# Substitutions in a minibinder against a Leuconostoc helix-turn-helix protein

The starting design was an 88-residue helical minibinder, modelled with its second helix lying across a helix-turn-helix domain-containing protein from Leuconostoc. All structures and binding outcomes described here were computed predictions, and none was measured experimentally.

Target sequence: MNRLKELREKQKISLAKLSKILKNKYSQNPSPQTLMRYEKEENQPRTDIFESLADYFDVDPEYLVGWSDIKRKNAQ

Starting design: SIPRLIPKLEPALQRAIRAARERPDDPAAAGERDADNVALPVVRSILRRGGESARQELRAVIERLLGSVGPEEAEARSNFERMLAALQ

In silico complex, binder last:
Amino acid sequence: MNRLKELREKQKISLAKLSKILKNKYSQNPSPQTLMRYEKEENQPRTDIFESLADYFDVDPEYLVGWSDIKRKNAQ
Amino acid sequence: SIPRLIPKLEPALQRAIRAARERPDDPAAAGERDADNVALPVVRSILRRGGESARQELRAVIERLLGSVGPEEAEARSNFERMLAALQ
């Protein structure tokens, strides 16, 4: 399972807030419903949206997809 | 670690190929069919951080996957070809 729900809830933000963040910062337009489907793995985001989510939460992509327990390896 | 990622990557991509072949229009399989959308960033992460052994192992995986897809699976072939090009 991916970590999208976990990361969003740790920041205490709603799906609607995350949708607005993607629109305002990354010019991407997934609806809150679409983000919920990403959290449930009913759909996968397109690669650019996935990379934007990893960037926003400041984690490596393998952590976001749930294949690693290491959030960010050598951010430098 | 990089060695732990490759055993997760290969089955996920195999499931994506199988789901695309067997359930191309099934909404319940969409997440499996589109798994390469999230696998490509992981491949890029391995390329950035991995040593030669990890790159060789990843190349072998992608070559096996590419050999298992036919001309009718154009999107999967294109994705794997891009991954191989990045490993050159």

Early in the binder's second helix, Gly31, Asp34 and Asn37 met a target loop spanning Glu41 to Arg46. Binder Val38, Pro41 and Val42 covered a largely nonpolar surface that included target Phe50, Pro61, Val65 and Trp67. Further along, binder Arg44 formed a salt bridge with target Glu51, while binder Ser45 and Arg49 engaged target Glu62. Near the binder's N-terminus, Leu5, Lys8, Leu9 and Ala12 gathered around target Trp67.

Each mutant was made from, and compared with, the best design up to that point, termed the parent sequence.

## The target loop and Trp67

With Gly31Leu, predicted binding was far weaker. Binder Gly31 had formed a backbone-to-backbone hydrogen bond with target Glu42, whereas the mutant could not be placed reliably on the target. Leucine may have been hard to accommodate where the two backbones came so close.

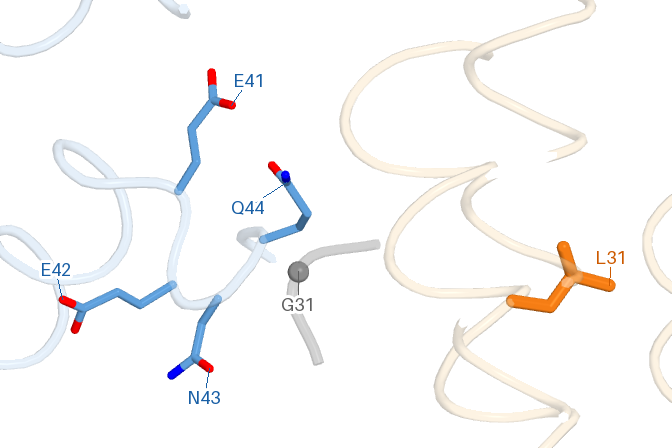
Gly31Leu is laid onto the parent pose beside target Glu41 to Gln44, with the old residue in gray, the new in orange and the target's in blue. Here and below, any dashes link polar atoms that lie close in one sampled model; the text goes by what most predictions agree on, which may be fewer bonds.

The double mutant Ala12Ser and Pro27Leu came out behind in the prediction. Binder Ala12 had rested against target Trp67 and binder Pro27 had grazed target Glu42, but neither replacement kept a stable contact. The pose shifted, bringing binder Val42 and Ser45 against target Pro61, and binder Glu57 against target Lys73. Meanwhile, binder Leu5 and Lys8 left Trp67, and Leu5 also left target Glu62. Loosening of the cluster around the tryptophan plausibly outweighed the gains, although neither substitution was tested alone.

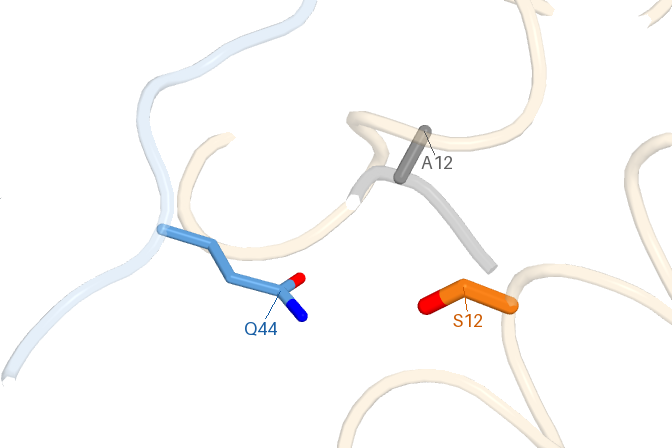
Ala12Ser is shown with target Gln44, the parent binder being laid onto the new pose.

Gly31Glu was predicted to bind far worse. In place of the parent pose, with its backbone hydrogen bond to target Glu42, no dependable complex emerged. A carboxylate beside target Glu41 and Glu42 would probably be repelled, though charge could not explain the similar result with leucine.

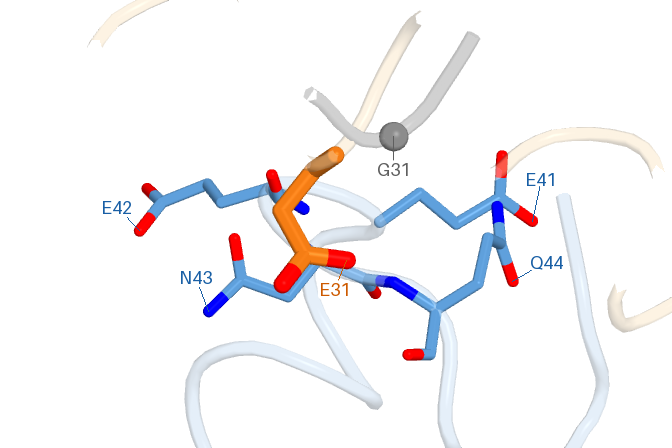
Gly31Glu is superimposed on the parent pose next to target Glu41, Glu42, Asn43 and Gln44.

Combining Asn37Gln with Val38Pro left the design far behind in the prediction. Binder Asn37 had hydrogen-bonded to the backbone of target Pro45, lain against Arg46 and bonded through its own backbone to Thr47. Binder Val38 had touched target Gln44, Pro45, Phe50 and Val65. The mutant had no well-defined position. A longer amide could have misplaced a hydrogen bond, and proline could have distorted the helix.

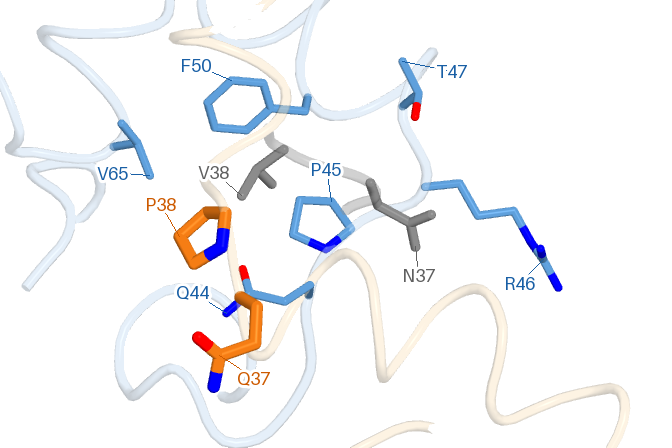
Asn37Gln and Val38Pro are laid onto the parent pose with target Gln44 to Thr47, Phe50 and Val65.

For Leu9Ile with Asp34Gly, predicted binding was much weaker. Binder Leu9 had contacted target Trp67 and binder Asp34 target Gln44, but the mutant's placement was too uncertain to assign contacts. Isoleucine branches nearer the backbone than leucine, and glycine tends to destabilize helices, so either could have contributed.

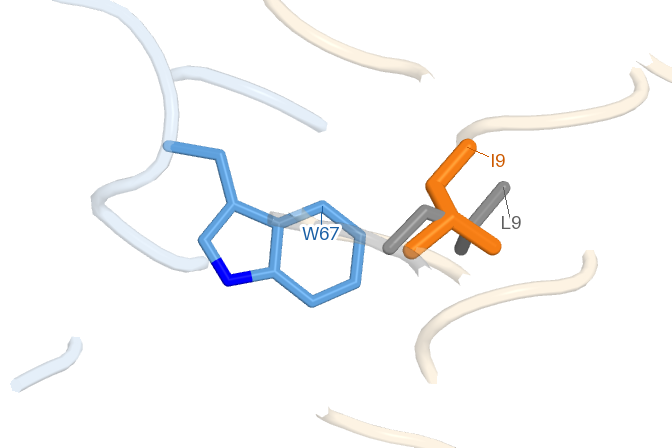
Leu9Ile is shown beside target Trp67.

Gly31Val together with Leu47Val came out ahead in the prediction and became the parent sequence. Where glycine had offered a backbone hydrogen bond, binder Val31 lay against target Glu41, Glu42, Asn43 and Gln44. Binder Val42 also gained target Pro61, while binder Val38 lost target Pro45. A compact, branched side chain may have fitted the loop in a way that leucine and glutamate did not. Binder position 47 had no lasting target contact before or after, but its share of the gain could not be separated.

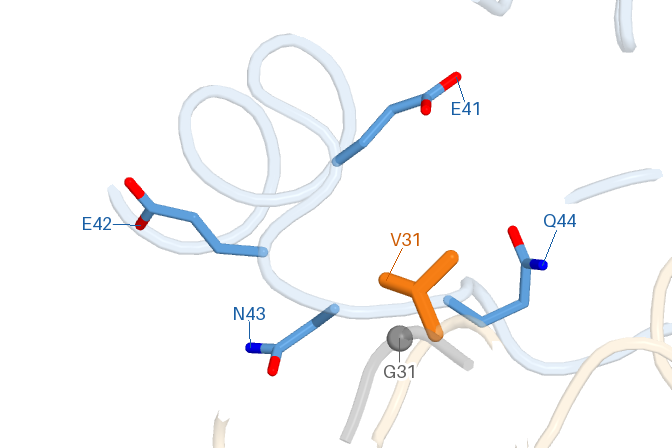
Gly31Val is shown with target loop residues Glu41 to Gln44.

## The second helix and the scaffold behind it

The Phe80Leu mutant was predicted to bind better, and the substitution joined Val31 and Val47 in the parent sequence. Neither residue at this position in the binder's fourth helix made a persistent contact with the target, so the contacts did not explain the gain. Altered packing within the binder was one possibility.

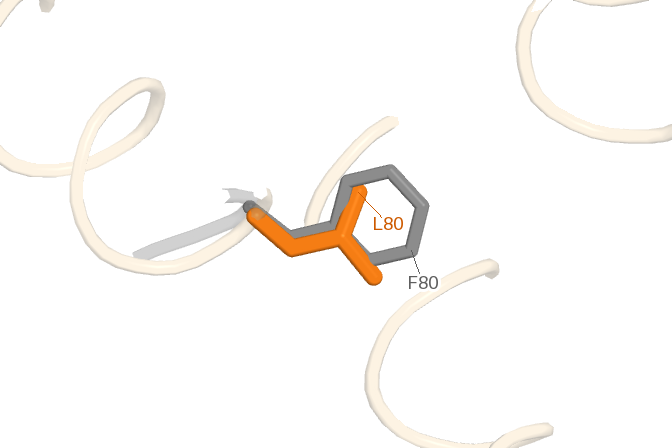
Phe80Leu is shown with no target residue near enough to draw.

Val31Gln with Ser45Tyr made predicted binding far weaker. In the parent, binder Val31 touched target Glu41 to Asn43 and hydrogen-bonded through its backbone to Gln44, while binder Ser45 sat against target Pro61 and hydrogen-bonded to Glu62. No trustworthy pose was found for the mutant. Tyrosine may have crowded the serine's site, and glutamine may have fitted the loop poorly.

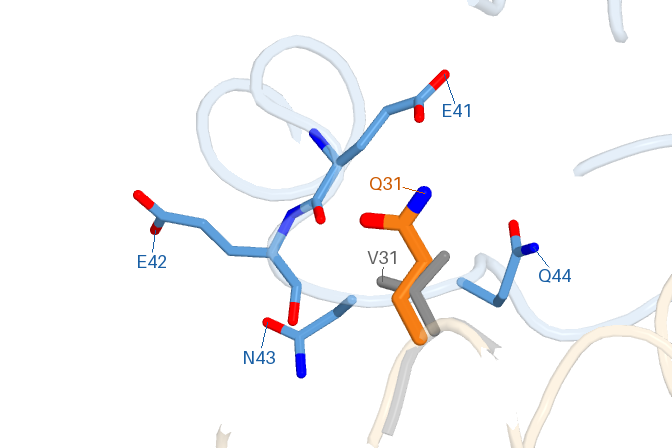
Val31Gln is overlaid on the parent pose beside target Glu41 to Gln44.

Ala35Gln paired with Ser45Phe fell far behind in the prediction. Binder Ala35 had only brushed target Gln44, and the mutant's binding position was unresolved. Phenylalanine added bulk near target Pro61 and could not reproduce the serine's hydrogen bond to target Glu62. This again suggested little room for a ring at binder position 45, though Ala35Gln could also have mattered.

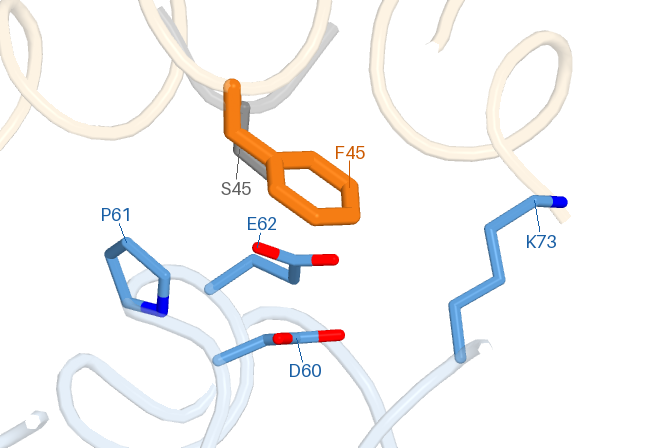
Ser45Phe is shown with target Asp60, Pro61, Glu62 and Lys73.

Val38Tyr was predicted to bind worse. The tyrosine retained valine's contacts with target Gln44, Phe50 and Val65 and also reached Trp67. Binder Asn37 gained packing against target Pro45, but binder Val31 lost target Glu41. The larger ring may have altered the seating of the helix, at a cost that the added contacts did not repay.

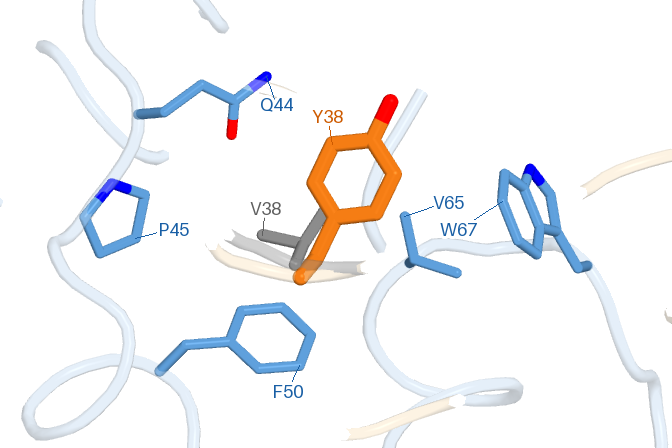
Val38Tyr is shown among target Gln44, Pro45, Phe50, Val65 and Trp67.

## Along the loop from Glu41 to Arg46

Predicted binding weakened with Val31Arg. The arginine formed a salt bridge with target Glu41, hydrogen-bonded to its backbone and lay against both Glu41 and Gln44, but valine's contacts with target Glu42 and Asn43 disappeared. An exposed ion pair on a flexible side chain may have been worth less than a close fit along the loop. Because arginine still gave a defined complex, size alone could not account for the earlier leucine result.

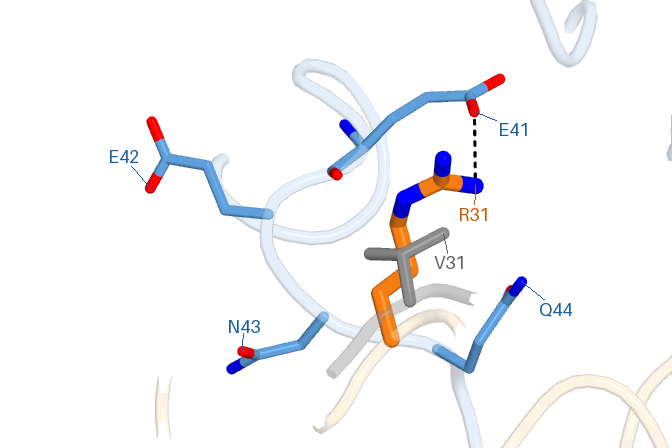
Val31Arg is shown alongside target Glu41, Glu42, Asn43 and Gln44.

Asp36Phe came out about level in the prediction and was not carried forward. Both side chains merely skimmed target Thr47, although binder Val38 regained target Pro45. The position was probably too peripheral for this change in charge and size to matter much.

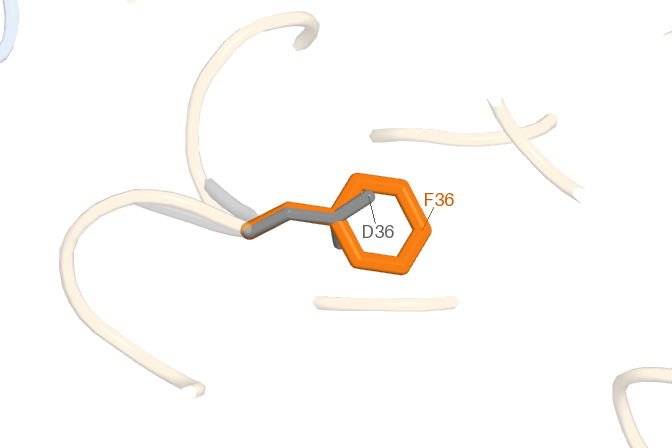
Asp36Phe is shown without target residues, none being close enough to draw.

The mutant carrying Asn37Trp and Val42Arg was predicted to bind far worse. Binder Asn37 had hydrogen-bonded to target Pro45 and Thr47, and binder Val42 had nestled against target Pro61, Glu62 and Trp67. The mutant gave no credible docked arrangement. Tryptophan was unlikely to mimic the small amide, and arginine put a long, charged chain in a partly nonpolar site, so either might have been responsible.

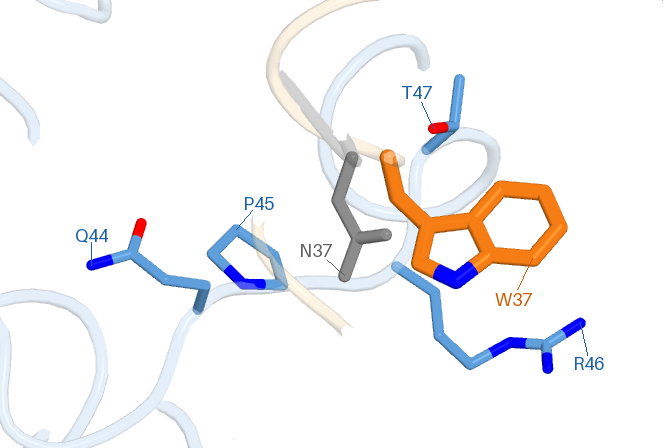
Asn37Trp is shown with target Gln44, Pro45, Arg46 and Thr47.

Val31Asn came out behind the parent sequence in the prediction. Asparagine touched target Glu41 and Gln44 and hydrogen-bonded to the latter, and binder Val38 picked up target Pro45. Like arginine, however, it gave up target Glu42 and Asn43, supporting the inference that fit along the loop mattered more than polar bonding.

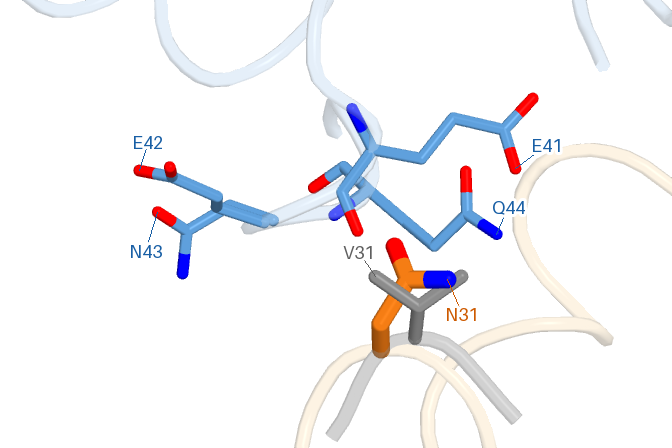
Val31Asn is shown next to target Glu41 to Gln44.

## Around Glu62 and the first helix

With Asp34Ser and Arg49Met, predicted binding was weaker. Serine preserved the contact with target Gln44. Methionine stayed against target Lys73 and removed the positive charge beside it, but sacrificed the salt bridge to target Glu62. Elsewhere, binder Asn37 gained target Gln44 and binder Val31 lost target Glu41. The missing salt bridge was a plausible cause, though its effect was not isolated from that of Asp34Ser.

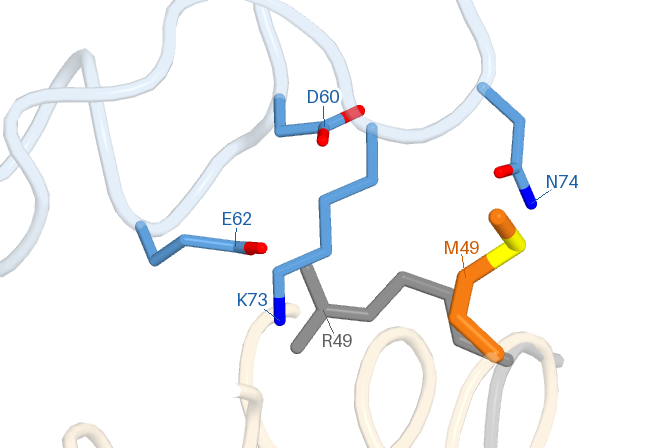
Arg49Met is shown with target Asp60, Glu62, Lys73 and Asn74.

Pro7Ala left predicted binding essentially unchanged and was not retained. Consistent with this, neither proline nor alanine at this position in the binder's first helix maintained contact with the target.

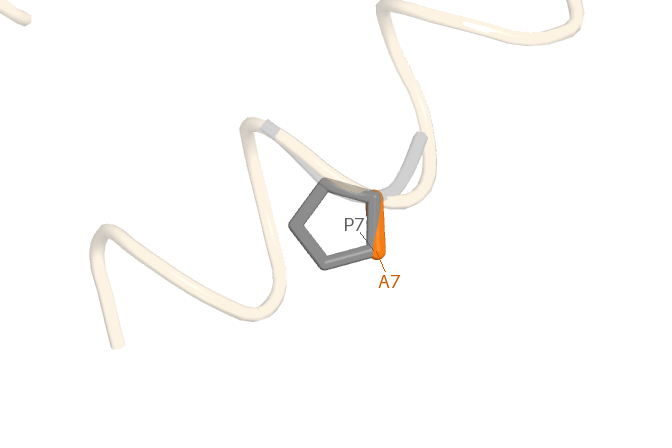
Pro7Ala is shown with no target residue within drawing distance.

Val42Leu combined with Ser45Tyr came out far behind in the prediction. The original binder residues had both met target Pro61 and Glu62, with valine also touching Trp67, whereas the mutant could not be positioned with any certainty. Enlarging two neighbours on one helical face may have held the binder off the target.

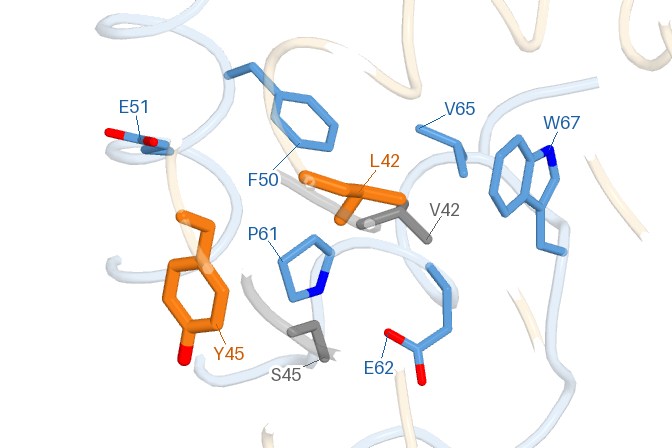
Val42Leu and Ser45Tyr are shown with target Phe50, Glu51, Pro61, Glu62, Val65 and Trp67.

## The interface as a whole

The best design carried Gly31Val, Leu47Val and Phe80Leu. It was predicted to bind far better than the starting design, with a well-defined modelled interface.

Final sequence: SIPRLIPKLEPALQRAIRAARERPDDPAAAVERDADNVALPVVRSIVRRGGESARQELRAVIERLLGSVGPEEAEARSNLERMLAALQ

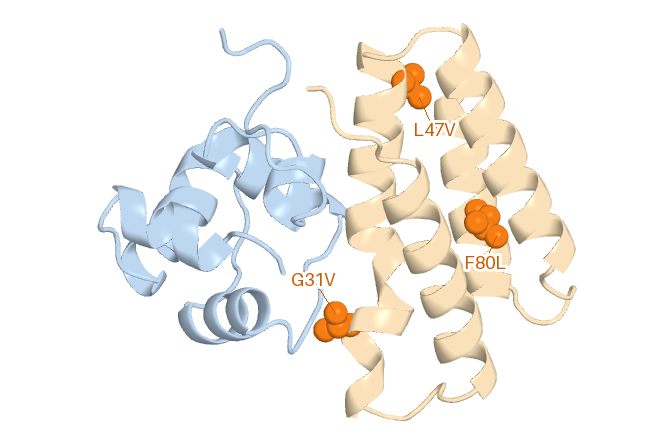
The final complex is shown with the target in pale blue, the binder in pale orange and the side chains that differ from the start as orange spheres.

The predictions favored a binder whose second helix presented compact side chains. Valine was the best residue tried at binder position 31, against the target loop, and it surpassed tyrosine at position 38, against target Phe50 and Val65. Binder Pro41 and Val42 completed the nonpolar centre, while Leu5, Lys8, Leu9 and Ala12 surrounded target Trp67.

The favored design also kept a short amide at binder position 37 for the backbone of target Pro45, a small hydroxyl at 45 for target Glu62, and arginines at 44 and 49 for target Glu51 and Glu62. Support for these was less direct, because binder positions 41 and 44 were never varied, and 37, 42, 45 and 49 changed only in double mutants. Away from the interface, the predictions preferred leucine to phenylalanine at binder position 80.

The predictions argued against longer or polar residues at binder position 31. On the evidence of paired substitutions, they also disfavored aromatic rings at 45, larger residues at 37 and 42, and helix-destabilizing residues at 34 and 38.